# Tuning a minibinder against a beta helix protein

The target is a right-handed beta helix domain-containing protein from Pseudomonadota, possibly a single domain of it: MSTPITAMAKEYAVLSAGGGGITVAGADMTPGMFSGIAWSDISFVDCVFGGDGNVALAAMSGCKFMNCRFTGPDHDFGVMTAVKFMDCSSQGRSVFCGRDGSSDVLFQNCSFNGGSAAPQSFRGIGCTGEVVFRNCTGSGEVLVGGTAMSLEGCRFSDMSFAIGRRAGRGAPLAATLVIDGCQGSGLWRMVEGRMKTSHIRNSRFGRIVNDGSECAA

The starting design is a 63-residue minibinder: SDKEDAKILIVGFKQLLSDNEITKKNVDFARKRLKHYRKALPDEKELLKEFEEVLKAMEEQNS

The site is a helical stretch of the target, including Thr6, Ala9, Lys10, Tyr12, Ala13, Val14, Ser16 and Ala17, followed by Gly18 in a loop. The binder meets it with two helices and the loop between them. All structures and binding effects here are model predictions, and none is an experimental finding.

Each variant is built on the current lead, initially the starting design, and replaces it only if predicted to bind better. Changes always refer to binder residues.

## 1. p.Tyr37Phe

Tyr37, in the binder's second helix, makes no steady contact with the target. Does p.Tyr37Phe show enhanced affinity over the current lead?

Result: Yes, predicted affinity is enhanced, and the change is carried forward. Phe37 makes no steady contact either, but the binder's Lys25 gains a hydrogen bond to the backbone of target Gly19. Losing the hydroxyl may subtly reposition the second helix, so the benefit is probably indirect.

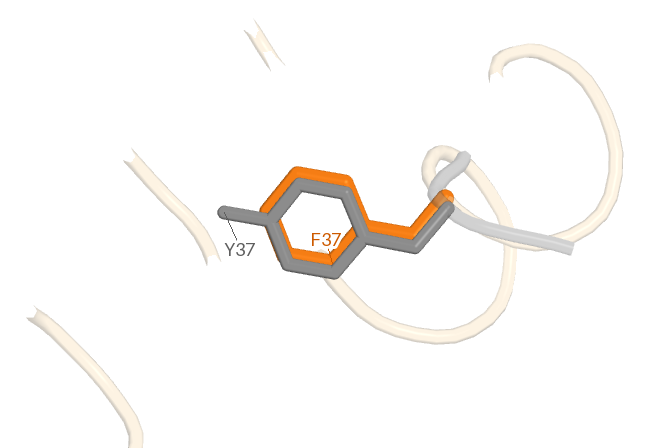
Close-up of p.Tyr37Phe, with the old side chain gray and the new one orange; target residues, blue in these close-ups, are too distant to appear. Only one of the repeated predictions is pictured each time, with dashes for its possible hydrogen bonds; the text goes by what most predictions agree on, which may be fewer bonds.

## 2. p.Ser1Asp

Ser1, at the binder's N-terminus, has no steady target contact. How does binding shift, if at all, with p.Ser1Asp?

Result: Predicted binding hardly shifts, and Ser1 stays. Asp1 only grazes target Met33, whose nonpolar side chain probably offers little to a carboxylate.

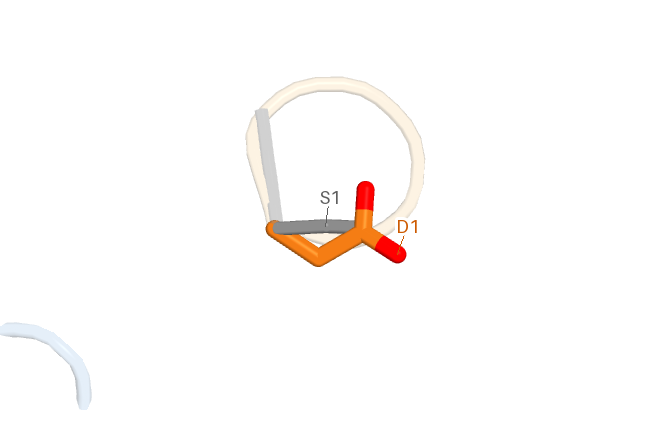
Close-up of p.Ser1Asp, with no target residue near enough to draw.

## 3. p.Phe29Arg

Phe29, in the binder's second helix, rests against target Ser16 and Ala17. Does p.Phe29Arg hurt binding?

Result: Yes, it hurts predicted binding severely. The variant cannot be placed on the target with confidence. A flexible, charged chain is probably a poor substitute for a flat ring lying over these small residues.

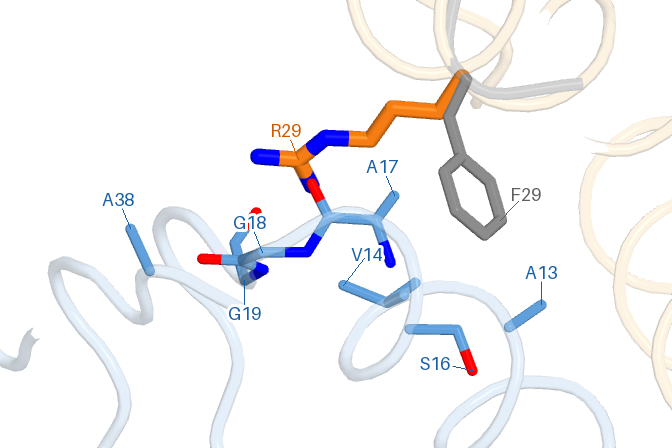
p.Phe29Arg laid onto the earlier pose, near target Ser16, Ala17 and their neighbors.

## 4. p.Ile8Val

Ile8, in the binder's first helix, nestles among target Thr6, Ala9 and Tyr12. Does p.Ile8Val disrupt association with the target?

Result: Yes, modelled association is weakened. Val8 reaches the same residues but is one carbon smaller, so it likely fills the space between them less completely.

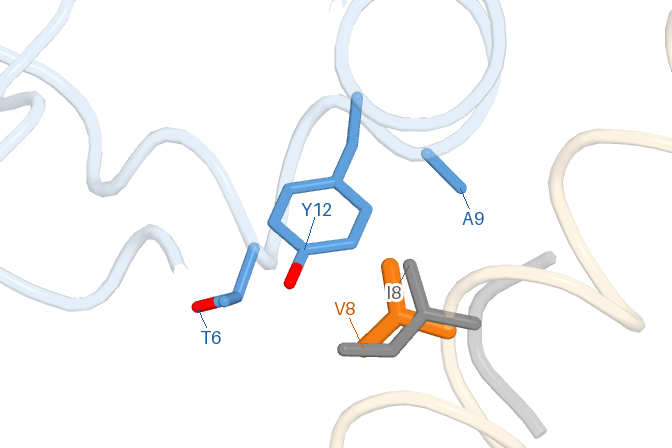
Close-up of p.Ile8Val with target Thr6, Ala9 and Tyr12.

## 5. p.Leu16Lys

Leu16, in the binder's first helix, lies against target Lys10 and Val14. How does p.Leu16Lys compare with the current lead in affinity?

Result: It is predicted to fall short. The binder adopts a different pose, with Lys16 against target Ala25 and Gly26 and forming a salt bridge to target Asp46. The original site probably disfavors a positive charge between a valine and another lysine, and the new arrangement does not make up the loss.

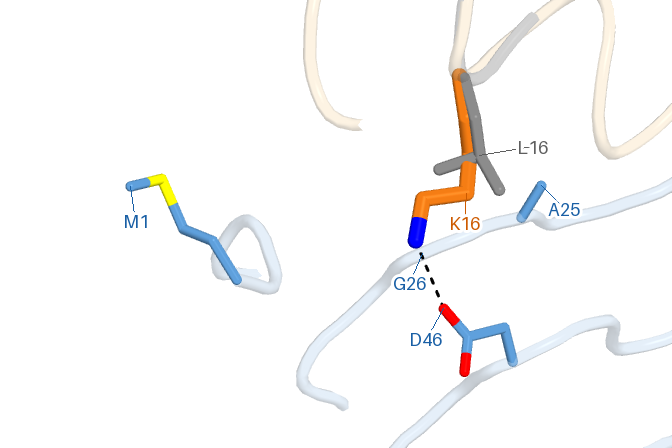
p.Leu16Lys with target Ala25, Gly26 and Asp46, the old binder laid onto the new pose.

## 6. p.Ile8Glu

The binder's Ile8 presents a nonpolar surface to target Thr6, Ala9 and Tyr12. Does p.Ile8Glu show enhanced affinity over the current lead?

Result: No, predicted affinity is diminished. In a different pose, Glu8 hydrogen-bonds to target Ser43 and both packs and forms a salt bridge with target Lys64. Burying a carboxylate in the original niche would be costly, which may explain the move.

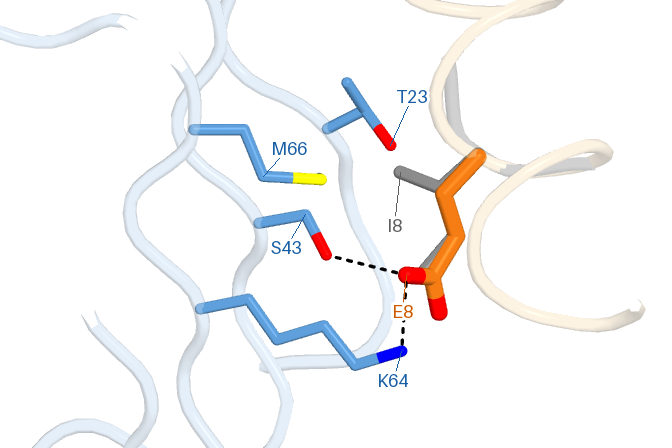
p.Ile8Glu with target Ser43 and Lys64, the old binder laid onto the new pose.

## 7. p.Ile8Met

The binder's Ile8 meets target Thr6, Ala9 and Tyr12 with a branched side chain. How does binding shift, if at all, with the unbranched p.Ile8Met?

Result: Predicted binding shifts sharply downward. Met8 touches the same residues, so the contacts alone do not explain the drop. Isoleucine's compact, less flexible shape may matter as much as its hydrophobicity.

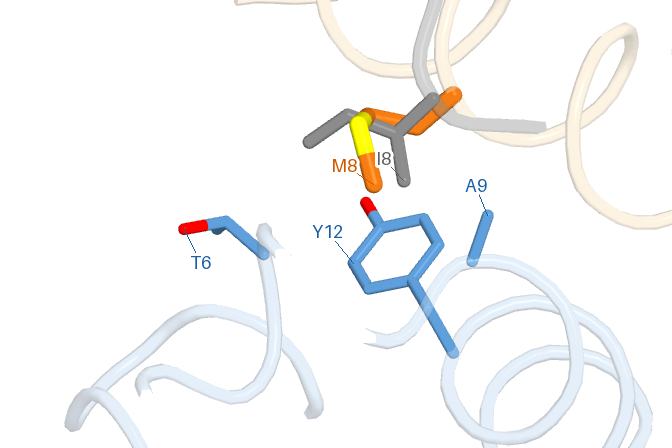
Close-up of p.Ile8Met with target Thr6, Ala9 and Tyr12.

## 8. p.Glu21Asp

Glu21, in the binder's connecting loop, forms a salt bridge with target Lys10. Does p.Glu21Asp hurt binding?

Result: Yes, it hurts predicted binding. The pose shifts, and Asp21 hydrogen-bonds to target Thr3 instead. Aspartate keeps the charge but is a methylene shorter, probably too short to hold the bridge.

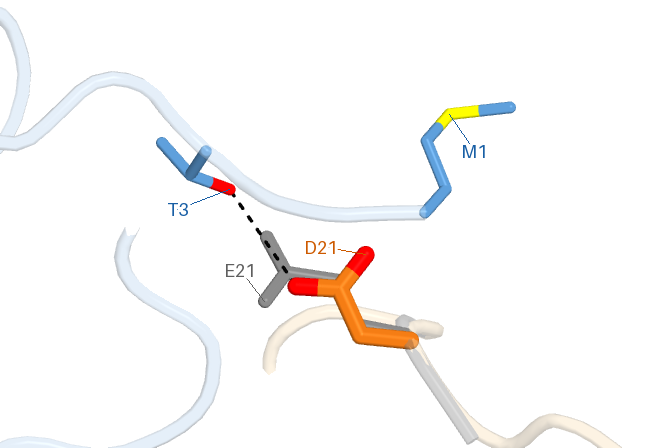
p.Glu21Asp with target Met1 and Thr3, the old binder laid onto the new pose.

## 9. p.Asn26Trp

Asn26, in the binder's second helix, just brushes target Ala17. Does p.Asn26Trp disrupt association with the target?

Result: Yes, modelled association is badly disrupted, and no reliable pose emerges. A light contact need not mean spare room: the indole may simply be too large to fit here.

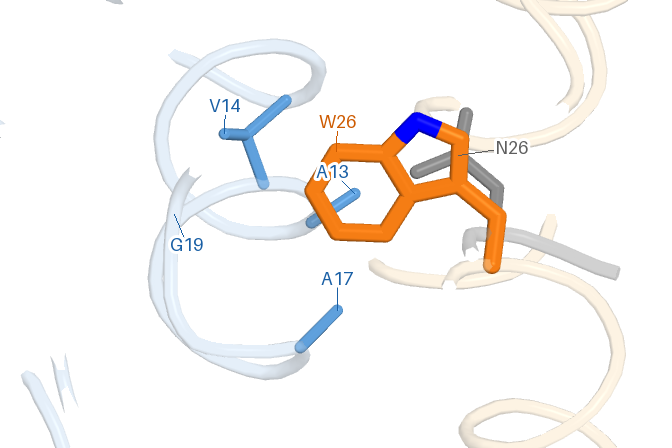
Close-up of p.Asn26Trp with target Ala13, Val14, Ala17 and Gly19.

## 10. p.Ile8Pro

The binder's Ile8 reaches target Thr6, Ala9 and Tyr12 from within the first helix. How does p.Ile8Pro compare with the current lead in affinity?

Result: It is predicted to fall far short. Pro8 keeps only the contact with target Tyr12. Proline also lacks the amide hydrogen needed for helical hydrogen bonding, so it may distort the helix as well as underfill the niche.

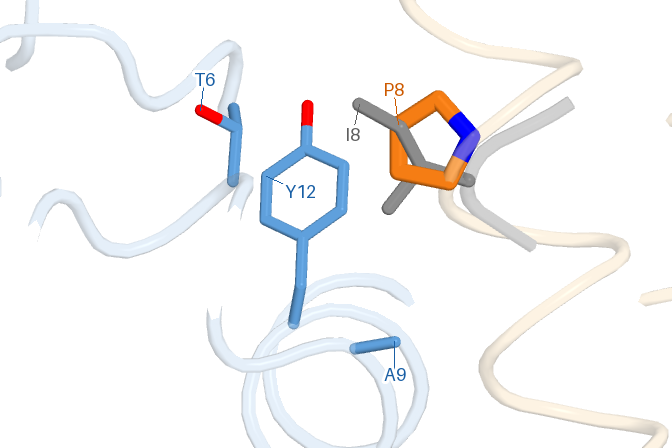
Close-up of p.Ile8Pro with target Thr6, Ala9 and Tyr12.

## 11. p.Lys25Gln

Lys25, in the binder's second helix, lies along target Gly18 and hydrogen-bonds to the backbone of target Gly19. Does p.Lys25Gln show enhanced affinity over the current lead?

Result: No, predicted affinity is greatly diminished. Gln25 bonds to the backbone of target Ala17 and gives up the glycine contacts. Lysine's reach and positive charge probably suit the exposed carbonyls where the target's helix gives way to a loop.

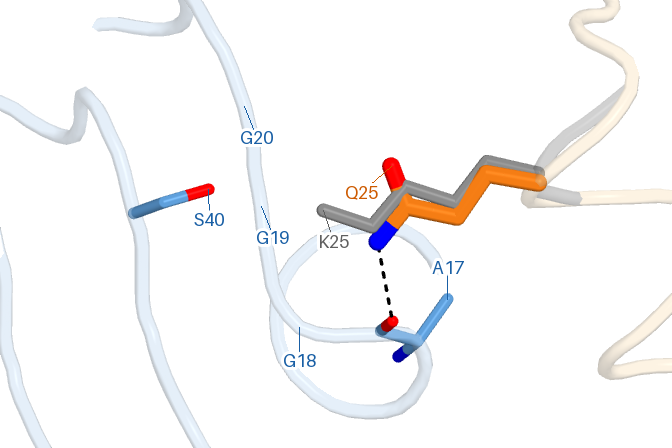
Close-up of p.Lys25Gln with target Ala17, Gly18 and Gly19.

## 12. p.Leu16Trp

The binder's Leu16 sits snugly against target Lys10 and Val14. How does binding shift, if at all, with p.Leu16Trp?

Result: Predicted binding shifts steeply downward, leaving no trustworthy pose. Tryptophan probably crowds the two helices apart. Together with the lysine variant, this suggests that the position needs both nonpolar character and moderate size.

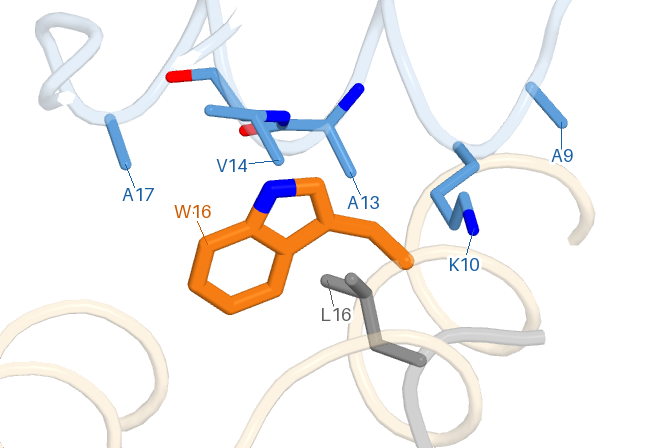
p.Leu16Trp laid onto the earlier pose, near target Lys10, Val14 and their neighbors.

## 13. p.Val11Phe

Val11, in the binder's first helix, touches target Ala9. Does p.Val11Phe hurt binding?

Result: Yes, it hurts predicted binding greatly. Phe11 still meets only that alanine, so the contacts give no clear cause. The ring may strain the close approach of the helices while finding no extra surface to cover.

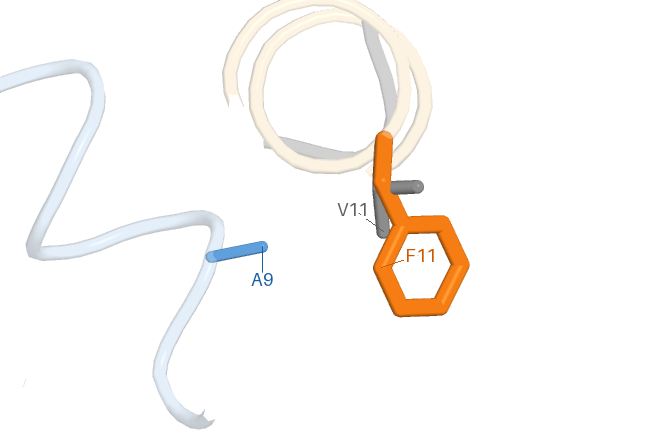
Close-up of p.Val11Phe with target Ala9.

## 14. p.Glu4Leu

Glu4, early in the binder's first helix, makes no steady target contact. Does p.Glu4Leu disrupt association with the target?

Result: No, modelled association is promoted, and this variant becomes the current lead. Leu4 settles against target Met33. It likely extends the hydrophobic interface onto a side chain that glutamate left unused.

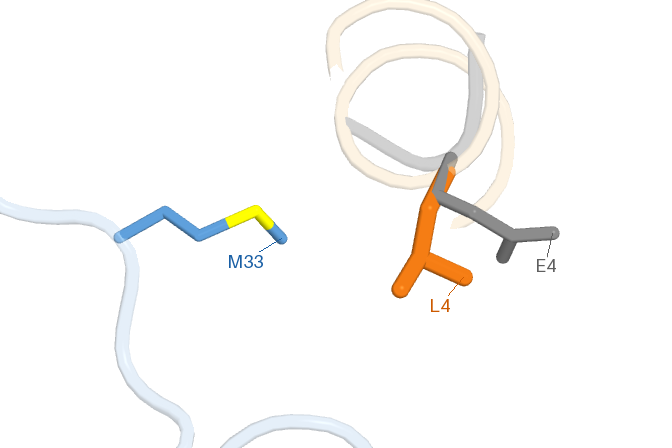
Close-up of p.Glu4Leu with target Met33.

## 15. p.Gln15Glu

Gln15, in the binder's first helix, leans on target Lys10 and hydrogen-bonds to its backbone. How does p.Gln15Glu compare with the current lead in affinity?

Result: It is predicted to match the lead closely, so Gln15 stays. Glu15 keeps the same contacts and forms no salt bridge. The binder's Asp19 and Glu21 already pair with that lysine, so another acid may have little to add.

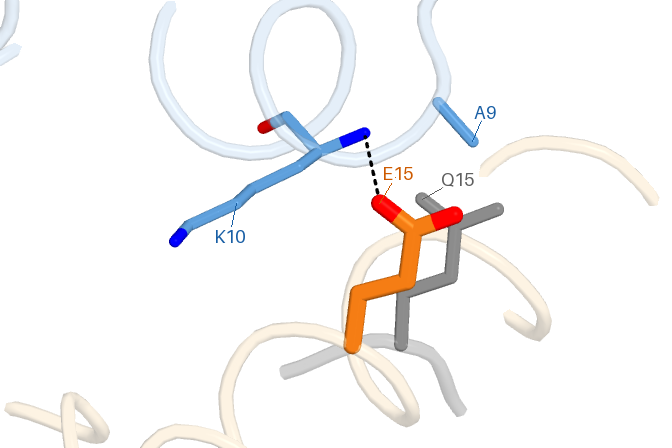
Close-up of p.Gln15Glu with target Ala9 and Lys10.

## 16. p.Asp5Asn

Asp5, in the binder's first helix, hydrogen-bonds to target Tyr12. Does p.Asp5Asn show enhanced affinity over the current lead?

Result: No, predicted affinity is diminished. Asn5 keeps the bond and even adds contact with target Met33, so lost contacts are not the explanation. A neutral amide may be a weaker partner than a carboxylate for the tyrosine hydroxyl.

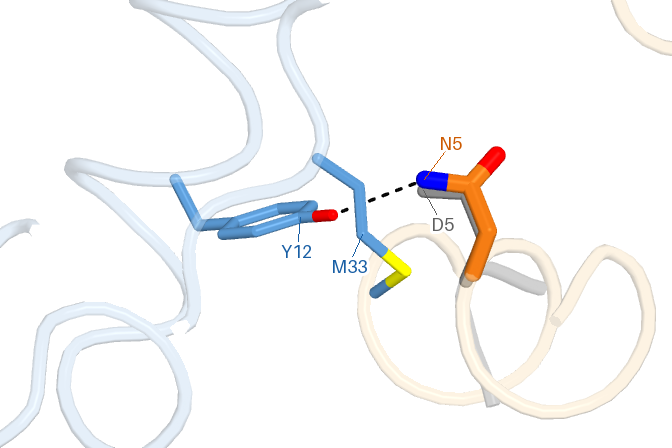
Close-up of p.Asp5Asn with target Tyr12 and Met33.

## 17. p.Leu4Met

The binder's Leu4 rests on target Met33. How does binding shift, if at all, with p.Leu4Met?

Result: Predicted binding is essentially unchanged, and Leu4 stays. Met4 covers the same target residue, which suggests that this edge of the interface cares more about hydrophobicity than exact shape.

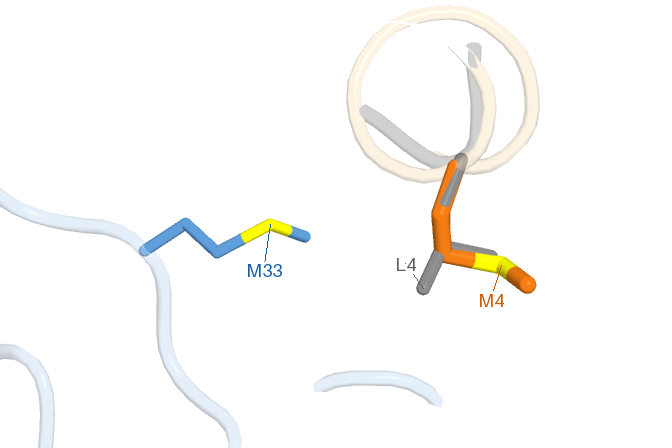
Close-up of p.Leu4Met with target Met33.

## 18. p.Phe29Ile

The ring of the binder's Phe29 spans target Ser16 and Ala17. Does p.Phe29Ile hurt binding?

Result: Yes, it hurts predicted binding severely. Ile29 retains the alanine contact but loses the serine. With arginine also faring poorly, the position seems to need a broad, flat ring, and nonpolar character alone is not enough.

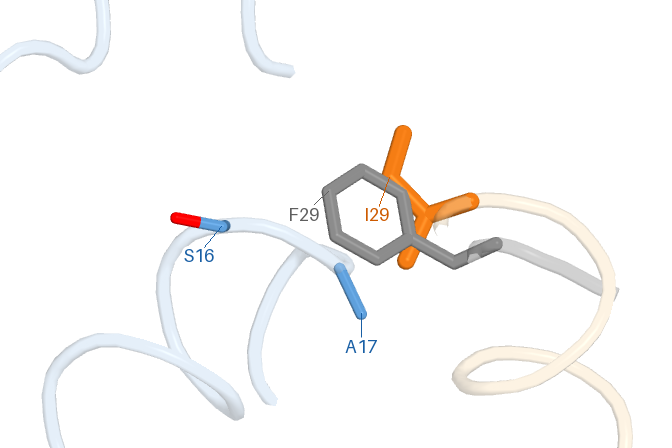
Close-up of p.Phe29Ile with target Ser16 and Ala17.

## What the target wants

The best design overall is p.Glu4Leu/p.Tyr37Phe. It has a confidently modelled interface and is predicted to bind far better than the start.

Its sequence is: SDKLDAKILIVGFKQLLSDNEITKKNVDFARKRLKHFRKALPDEKELLKEFEEVLKAMEEQNS

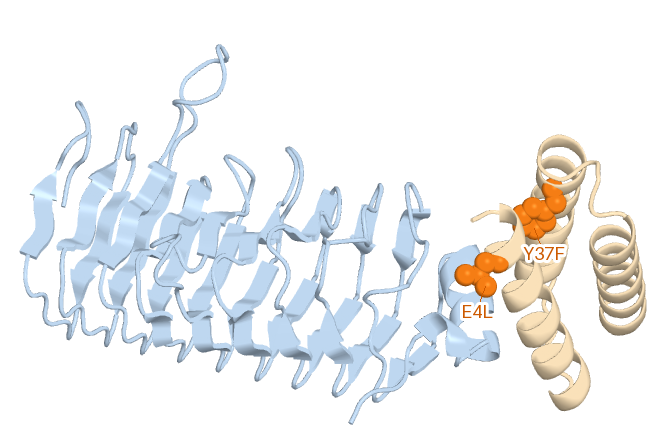
The final complex, with the target pale blue, the binder pale orange and the side chains changed by p.Glu4Leu/p.Tyr37Phe as orange spheres.

The predictions favor closely fitted nonpolar side chains along the target's helix. On the binder, that means Ile8 among target Thr6, Ala9 and Tyr12, a compact Val11 at target Ala9, Leu16 against target Lys10 and Val14, and aromatic Phe29 over target Ser16 and Ala17. The binder's Leu9 and Phe13 also cover target Ala13, though neither is varied here. Leucine or methionine at binder position 4 extends this surface to target Met33, and Phe37 appears to help indirectly.

Around that core, the predictions favor polar groups with the right reach and charge: the binder's Asp5 for target Tyr12, its Glu21 alongside the untested Asp19 for target Lys10, and its Lys25 for the target's glycine loop. Binder position 15 accepts glutamine or glutamate.

They disfavor large aromatics at binder positions 11, 16 and 26, charges at 8, 16 and 29, proline at 8, and shorter side chains at 21 and 25. Even conservative swaps at position 8 lower predicted affinity, so a side chain that touches the same target residues does not necessarily fit them as well.